# Reading an antibody interface with a helix-turn-helix regulator

The starting design is an antibody Fv modelled against a bacterial transcriptional regulator of the helix-turn-helix (HTH) superfamily. Its heavy chain (HC) lies over a target loop and the neighbouring strands, while its light chain (LC) rests mainly against helices.

Starting design: VH: EVQLVQSGAEVKKPGESLKISCKGSGYEVNYYWIAWVRQMPGKGLEWMGMISIEYSLIRYSPSFQGQVTISADKSITTAYLQWSSLKASDTAMYYCARIDHGRGDIIDYWGQGTLVTVSS VL: DIVMTQTPLSSPVTLGQPASISCRSSQSLVLIYGINRLSWLQQRPGQPPRLLIYKASTRASGVPDRFSGSGAGTDFTLKISRVEAEDVGVYYCMQYWGLPLTFGGGTKVEIK

Target sequence: MSKIFCPLHLTMQIIGTKWKPLVLFHLLDGPLRSGILQKKIPEISIKMFTQTVRELERDGLIQRTVYPEVPPRVDYTLTPEGQSLDSILKSLDTWGRERFSS

Here is the predicted structure of the unmutated complex.
């Protein structure tokens, strides 16, 4: 069997963790330096941040760019596939706000 | 100090091409967009699109997609707005403005405007 | 597209008196962390627009405290506590919840 074909399951592999939707959300409006991106996500550890961006890059949703500065600067951008999640992520935010805001 | 300096006023005839510019200074460009905003005579503001100069990312308003070209020259920190064939209805004031993505995606600094007049 | 509706279209005000401008959006402008993605801009006669307020209620640097923004969700208000001669111009609300960025139609503030 070459593939599991359940579209919702595949979607949850991409955004179904605690931190991945938040990383993607903050990149929707453009590129961010690694340190600034991490700071925009309260309570994320550097270990979890590093793991999260590594997995998103592996899955082709973000691109990592290293500039040869001293110290090196690392930027993250969404790929076109990552950008296509814009409406999905905003809908999840809207649903949660409606569900938990009497 | 942040400055956006636009090219000078233009008087053109229908069918002519035009490229206007917006040169930025006083800030690090990596995390900002330059937006183009049209203001027709006596009218309000319309967002035409925006560009991230560092990353060459471009987003157009659906109303302007295919009507104009947004581009940039990273080496001189300059954004451009370009028409291949002007129409009389393109007569307007055109502003560039900086969008600060790193601090909440606000439009915080505006250029002085470029008046484009298209008439026979 | 998110439609932004401003009222009034014109606000003639006696010098030193307050002015109030309303802006309504066709959907909620609240997004992640409860932030209202709304700005207010001022355009004095013959000048480019200038940022006054962002996040619905935060004054931009250098903006006098007589300018205040309030509201949430779909209903927003800009108030000028004591109108001065330099406050004459057109005021716009703008949403940055999503693309395309859209503006209200403008409210002209003038001295009677």
């Amino acid at each position: 069997m070459s593939k599991i074909f359940c579209p919702l399951h595949l979607t949850m592999q991409i955004i179904g963790t605690k931190w991945k939707p938040l990383v993607l959300f903050h990149l929707l409006d453009g590129p961010l330096r690694s340190g600034i991106l991490q700071k925009k996500i309260p309570e994320i550890s550097i270990k979890m941040f590093t793991q999260t961006v590594r997995e998103l890059e592996r899955d082709g949703l973000i691109q990592r760019t290293v500039y040869p500065e001293v110290p090196p600067r690392v930027d993250y951008t969404l790929t076109p596939e990552g950008q296509s999640l814009d409406s999905i992520l905003k809908s999840l935010d809207t649903w949660g706000r409606e569900r938990f805001s009497s | 100090e942040v400055q956006l300096v636009q090219s000078g006023a233009e008087v053109k005839k229908p069918g002519e091409s035009l490229k206007i510019s917006c040169k930025g200074s006083g800030y690090e460009v990596n995390y900002y967009w330059i937006a183009w905003v049209r203001q027709m005579p006596g009218k309000g503001l319309e967002w035409m699109g925006m560009i991230s100069i560092e990353y060459s990312l471009i987003r157009y308003s659906p109303s302007f997609q295919g009507q104009v070209t947004i581009s940039a020259d990273k080496s001189i920190t300059t954004a451009y707005l370009q028409w291949s064939s002007l129409k009389a209805s393109d007569t307007a004031m055109y502003y560039c403005a900086r969008i600060d993505h790193g601090r909440g995606d606000i439009i915080d600094y505006w250029g002085q405007g470029t008046l484009v007049t298209v008439s026979s | 597209d998110i439609v932004m509706t401003q009222t009034p279209l014109s606000s003639p005000v006696t010098l030193g008196q307050p002015a109030s401008i309303s802006c309504r959006s066709s959907q909620s402008l609240v997004l992640i962390y409860g932030i209202n993605r709304l700005s207010w801009l001022q355009q004095r006669p013959g000048q480019p627009p200038r940022l006054l307020i962002y996040k619905a209620s935060t004054r931009a640097s250098g903006v006098p405290d007589r300018f205040s923004g309030s509201g949430a969700g779909t209903d927003f208000t800009l108030k000028i506590s004591r109108v001065e001669a330099e406050d004459v111009g057109v005021y716009y609300c703008m949403q940055y919840w999503g693309l395309p960025l859209t503006f209200g139609g403008g409210t002209k503030v003038e001295i009677k």

Numbering is sequential along each chain. Binder residues carry HC or LC, and unprefixed residues belong to the target.

HC W33, HC Y55, HC L57, HC H101 and HC D105 gather around the target's D29 to L32 loop, and HC Y31 and HC E54 reach the strands. The CDR-L1 loop meets target F25, H26, K40, K90, D93 and R97.

All structures and outcomes here are computational predictions, untested by experiment. Each round compares one edit with the parent sequence, meaning the best design so far.

## Round 1: LC V30->E

What happens when a small hydrophobic residue in CDR-L1 becomes acidic?

Result: LC V30->E scores below the parent sequence and is dropped. The valine rests against R97 on a target helix. Glutamate could in principle pair with that arginine, but the variant cannot be placed reliably. The position may be better suited to touching the arginine's nonpolar stem than its charged tip.

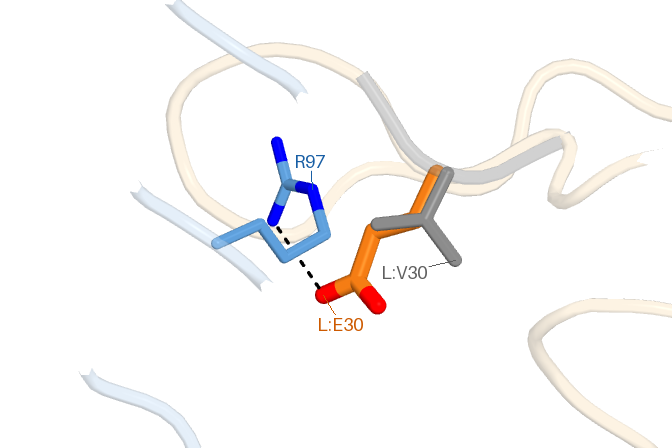
LC V30->E beside target R97, with the old side chain gray, the new one orange and the target blue. Throughout, dashed lines are the polar contacts of just the one model drawn; the text counts only contacts that most of the models share.

## Round 2: LC L31->H

How does histidine compare with leucine in CDR-L1?

Result: LC L31->H underperforms in silico and is set aside. Leucine lies against the target's helical F25 and K90, whereas the histidine variant has no dependable pose. A polar ring probably makes a poorer partner for phenylalanine and the hydrocarbon part of lysine.

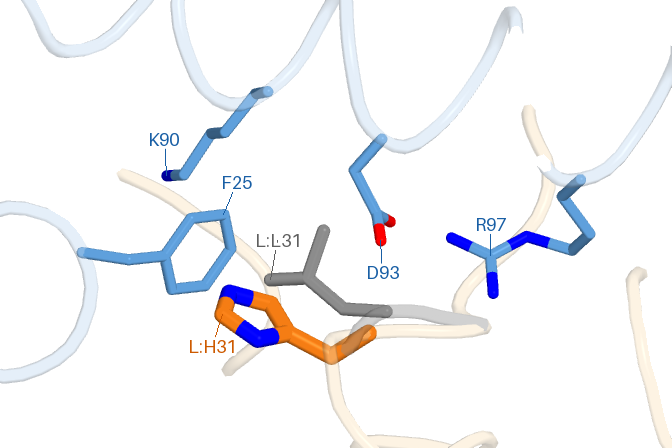
LC L31->H overlaid on the parent pose, with target F25, K90, D93 and R97.

## Round 3: HC E54->Q

What follows from replacing a CDR-H2 acid with its amide?

Result: HC E54->Q is predicted to be harmful, so glutamate stays. It hydrogen-bonds to Y67 on a target strand, and the variant's placement is uncertain. Glutamine is similar in size and can also hydrogen-bond, which suggests that the charge matters.

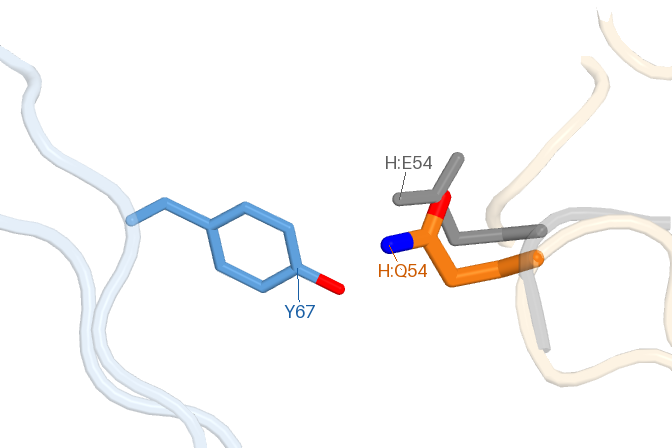
HC E54->Q overlaid on the parent pose, near target Y67.

## Round 4: HC Y55->F

What does removing a hydroxyl from this CDR-H2 ring do?

Result: HC Y55->F scores above the parent sequence and is carried forward. Tyrosine contacts target P31, D75 and T77 and hydrogen-bonds to D75. Phenylalanine stays against P31 and D75, giving up that bond and the T77 contact.

Nearby, HC E54 trades its bond to Y67 for a salt bridge with R73, HC Y31 gains contact with I36, and HC W33 loses contact with G30. The ring against proline seems to be the useful feature, and the gain may come partly from these neighbouring shifts.

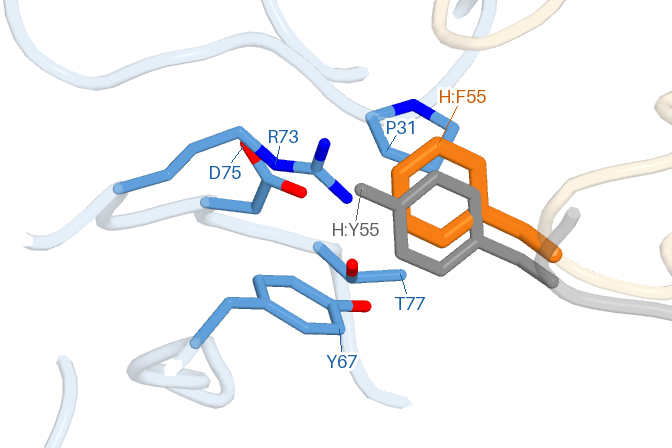
HC Y55->F with target P31, Y67, R73, D75 and T77.

## Round 5: HC S52->Y

How does a large aromatic fare in place of a CDR-H2 serine?

Result: HC S52->Y scores far below the parent sequence and is not kept. Serine has no consistent target contact, and the tyrosine variant cannot be positioned with confidence. The contacts do not explain the drop.

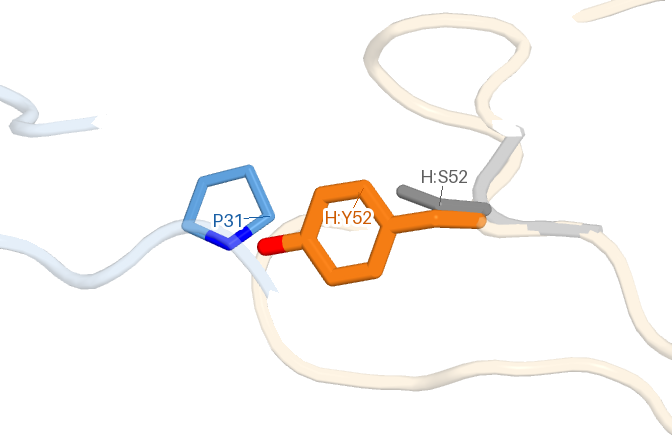
HC S52->Y overlaid on the parent pose, near target P31.

## Round 6: LC V30->Y

What if the CDR-L1 valine becomes aromatic?

Result: LC V30->Y is predicted to be very harmful, and valine remains. Its contact with target R97 gives way to an unreliable model of the complex. Taken with the glutamate variant, this suggests a preference for a compact, nonpolar side chain.

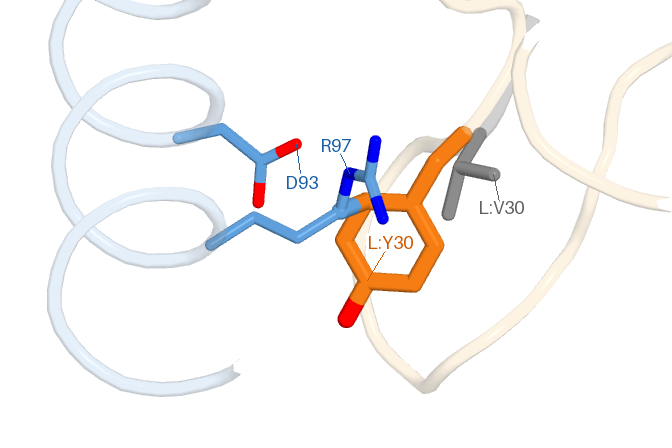
LC V30->Y with target D93 and R97.

## Round 7: HC W33->N

How does the design respond to asparagine in place of the CDR-H1 tryptophan?

Result: HC W33->N underperforms badly in silico and is discarded. In this parent, tryptophan lies against target D29 and hydrogen-bonds to its backbone. No trustworthy pose emerges with asparagine, which can donate a hydrogen bond but probably lacks the reach and broad surface to cover this loop.

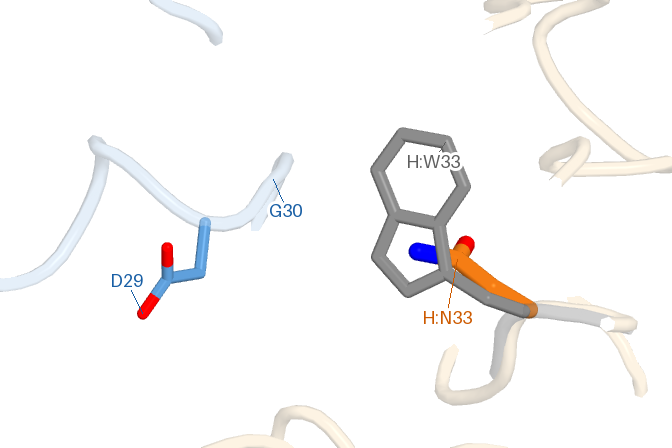
HC W33->N overlaid on the parent pose, with target D29 and G30.

## Round 8: HC Y31->L

What comes of exchanging a CDR-H1 tyrosine for leucine?

Result: HC Y31->L falls far below the parent sequence, which stands. Tyrosine touches target L32, R33, I36 and D75 and hydrogen-bonds to D75. The variant's contacts are uncertain, but leucine has neither a flat ring nor a hydroxyl, and likely fits this mixed polar and nonpolar patch less well.

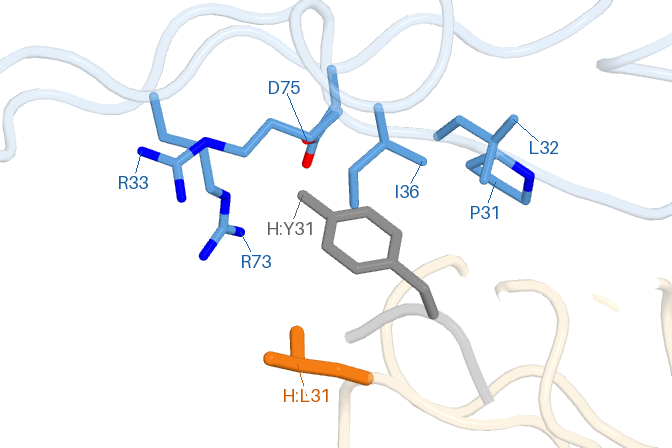
HC Y31->L overlaid on the parent pose, with target L32, R33, I36 and D75.

## Round 9: LC L31->R

What does a positive charge do at the CDR-L1 leucine?

Result: LC L31->R is predicted to be strongly harmful and is dropped. Leucine's fit against target F25 and K90 is replaced by an uncertain pose. Arginine may be repelled by K90, though the histidine result points to a broader preference for nonpolar surface.

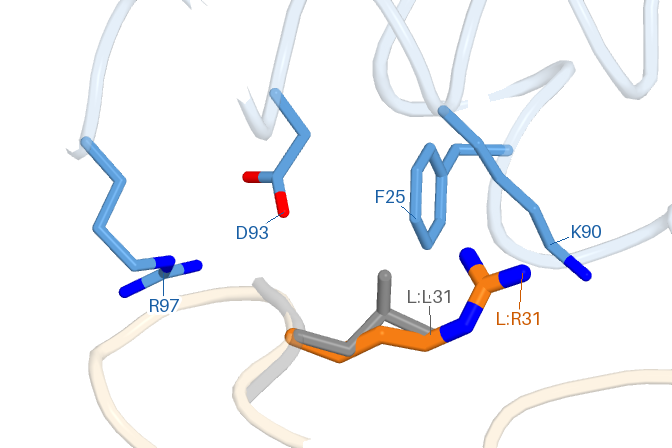
LC L31->R overlaid on the parent pose, with target F25, K90, D93 and R97.

## Round 10: LC W97->E

How does glutamate compare with tryptophan in CDR-L3?

Result: LC W97->E scores far below the parent sequence, so tryptophan stays. Its side chain lies along target K90, and its backbone hydrogen-bonds to that lysine. The variant has no reliable placement. Glutamate retains the backbone groups, so the missing ring is a plausible cause, and an opposite charge appears to be no substitute.

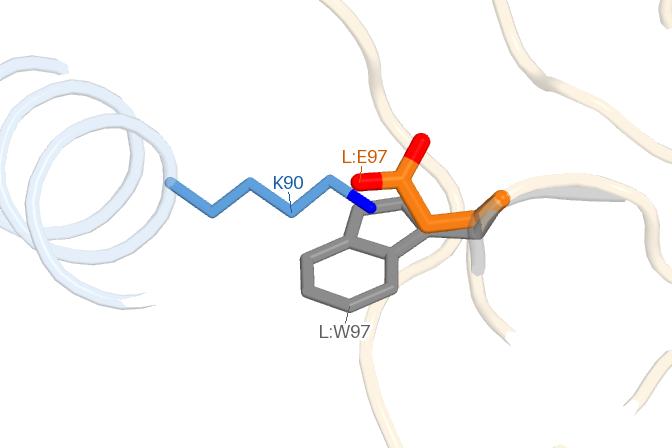
LC W97->E overlaid on the parent pose, beside target K90.

## Round 11: LC Y33->H

What happens with a smaller polar ring at the CDR-L1 tyrosine?

Result: LC Y33->H underperforms by a wide margin in silico and is set aside. Tyrosine sits against target H26 and P42, hydrogen-bonding to H26 and the K40 backbone. Histidine leaves the pose unresolved, perhaps because it is too short to bridge this helix and loop.

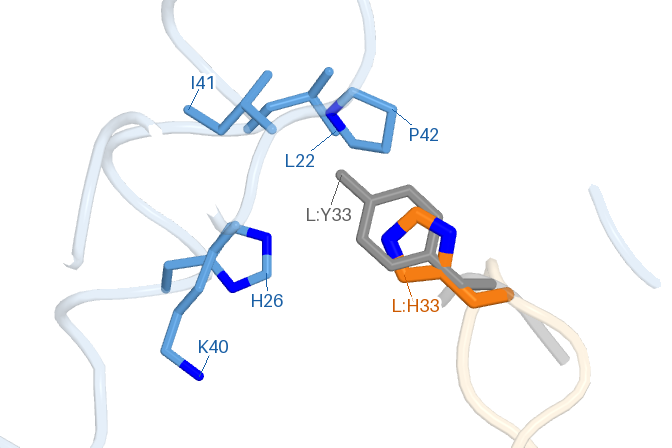
LC Y33->H overlaid on the parent pose, with target H26, K40 and P42.

## Round 12: LC Y33->F

What if the same tyrosine loses only its hydroxyl?

Result: LC Y33->F is predicted to be very harmful, and the parent sequence is unchanged. The variant cannot be placed reliably, and its side chain has no way to hydrogen-bond to target H26 or K40. The hydroxyl therefore seems important here, although removing it helps at HC position 55.

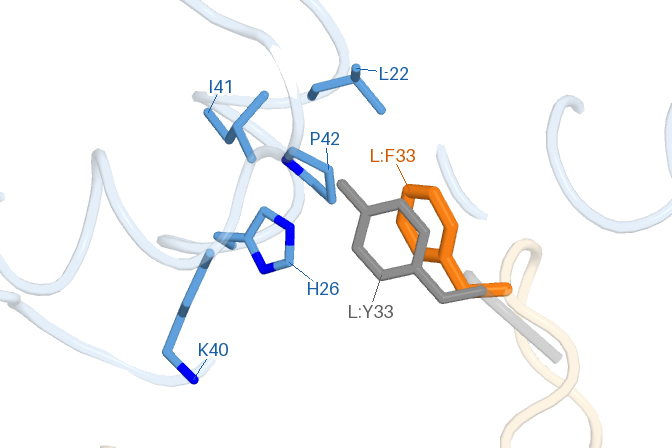
LC Y33->F overlaid on the parent pose, with target H26, K40 and P42.

## Round 13: HC D105->R

What is the effect of reversing a charge in CDR-H3?

Result: HC D105->R outperforms the parent sequence in silico and is kept alongside HC Y55->F. Aspartate touches target D29, bringing like charges together. Arginine keeps that contact and hydrogen-bonds to the backbones of L28 and D29. Relief of repulsion and the new bonds probably both contribute.

Elsewhere, HC N30 gains hydrogen bonds to Y67 and D75, and HC W33 regains G30. HC Y31 loses I36, HC E54 loses its R73 salt bridge, and HC H101 loses its bond to the G30 backbone.

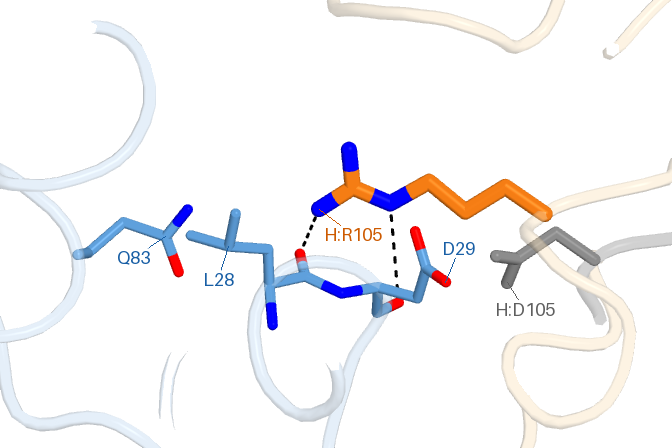
HC D105->R with target L28, D29 and Q83.

## Round 14: LC Y33->T

How does a hydroxyl on a short side chain compare with tyrosine's?

Result: LC Y33->T scores far below the parent sequence and is discarded. Tyrosine still spans target H26, K40 and P42, while threonine yields no dependable arrangement. Together, the variants at this position suggest that it needs a hydroxyl held at the far end of a ring.

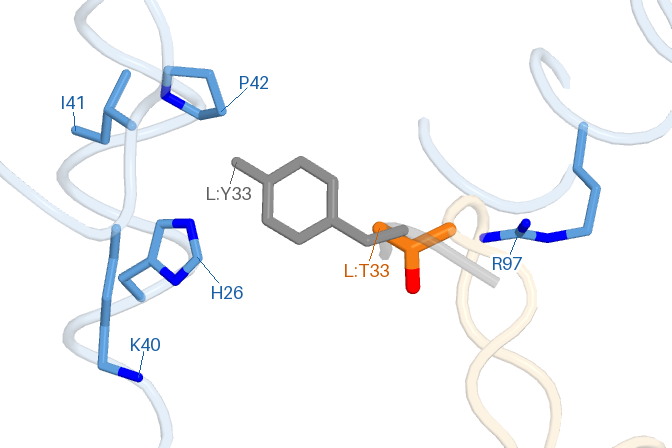
LC Y33->T overlaid on the parent pose, with target H26, K40 and P42.

## Round 15: HC G104->A

What does adding a methyl group to this CDR-H3 glycine do?

Result: HC G104->A is predicted to be highly harmful, so glycine remains. It only grazes target D29, and the alanine variant's pose is uncertain, so contacts explain little. The loop may need a backbone shape or tight clearance that glycine allows.

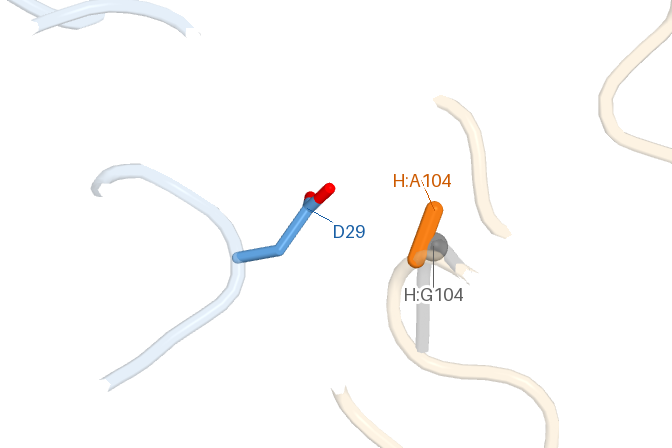
HC G104->A overlaid on the parent pose, near target D29.

## Round 16: HC S52->Y

How does tyrosine at this CDR-H2 position fare in the current parent?

Result: HC S52->Y scores above the parent sequence and is carried forward. Serine only brushes target P31, whereas tyrosine settles against it, a commonly favorable pairing of rings. HC F55 gains contact with T65, HC Y31 exchanges L32 for R73, and HC N30 loses its bonds to Y67 and D75.

The same edit scores far below its parent in round 5, and the parents differ only by HC D105->R. Arginine may seat the target loop in a way that accommodates the ring.

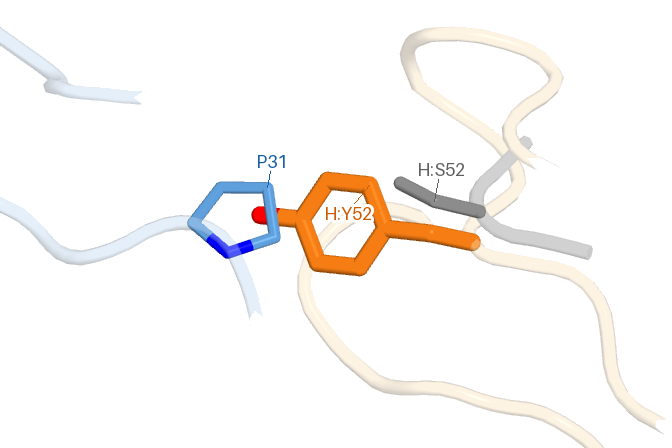
HC S52->Y beside target P31.

## Round 17: HC E28->D

What happens when a CDR-H1 acid is shortened?

Result: HC E28->D is predicted to be harmless, scoring about level with the parent sequence, which is retained. Either acid forms a salt bridge with R73 on a target strand, so this pairing appears to tolerate a small change in reach.

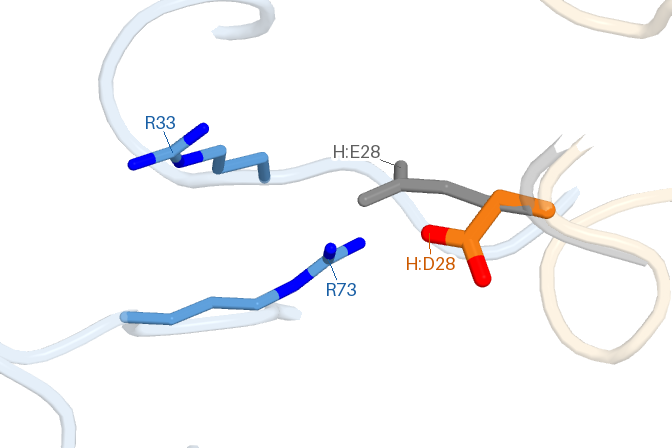
HC E28->D with target R33 and R73.

## Round 18: HC R105->Y

How does tyrosine compare with this CDR-H3 arginine?

Result: HC R105->Y underperforms sharply in silico and is dropped. Tyrosine still touches target D29 and hydrogen-bonds to the L28 backbone, but the bond to the D29 backbone disappears. HC R59 gains a hydrogen bond to Q83, while LC L31 loses its backbone bond to R97. Arginine probably suits this acidic spot because it combines positive charge with several hydrogen-bond donors.

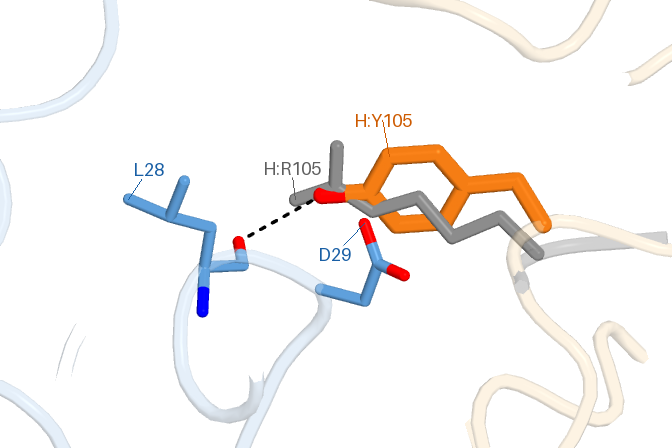
HC R105->Y with target L28 and D29.

## The best design and what this target wants

The highest-ranked variant comes from round 16. It carries HC S52->Y, HC Y55->F and HC D105->R, scores far above the start and has a confidently predicted interface.

Final design: VH: EVQLVQSGAEVKKPGESLKISCKGSGYEVNYYWIAWVRQMPGKGLEWMGMIYIEFSLIRYSPSFQGQVTISADKSITTAYLQWSSLKASDTAMYYCARIDHGRGRIIDYWGQGTLVTVSS VL: DIVMTQTPLSSPVTLGQPASISCRSSQSLVLIYGINRLSWLQQRPGQPPRLLIYKASTRASGVPDRFSGSGAGTDFTLKISRVEAEDVGVYYCMQYWGLPLTFGGGTKVEIK

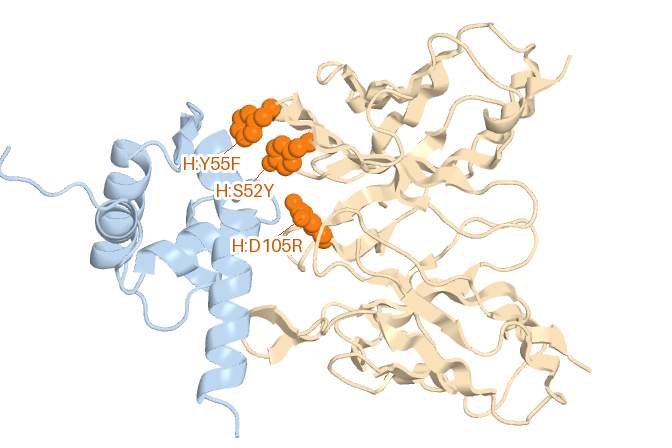
The whole final complex, with the target pale blue, the binder pale orange and side chains that differ from the start as orange spheres.

Around the target's D29 to P31 loop, the predictions favor positive charge and aromatic surface. HC R105 bonds to the L28 and D29 backbones, LC R37 forms a salt bridge with D29, and HC W33 and HC H101 lie along the loop. HC Y52, HC F55 and HC L57 surround P31, with the tyrosine favored only in the background containing HC R105. On the strands, they favor tyrosine at HC position 31 and glutamate at HC position 54, and accept either acid at HC position 28.

Along the helices, they favor compact LC V30 against R97, nonpolar LC L31 against F25 and K90, and the broad ring of LC W97 along K90. LC Y33 appears to need its full length and its hydroxyl to link H26 with K40.

The predictions argue against an acid at HC position 105, a methyl group added to HC G104, smaller replacements for the contacting aromatics, and trading nonpolar contact for charge simply because a target lysine or arginine lies nearby.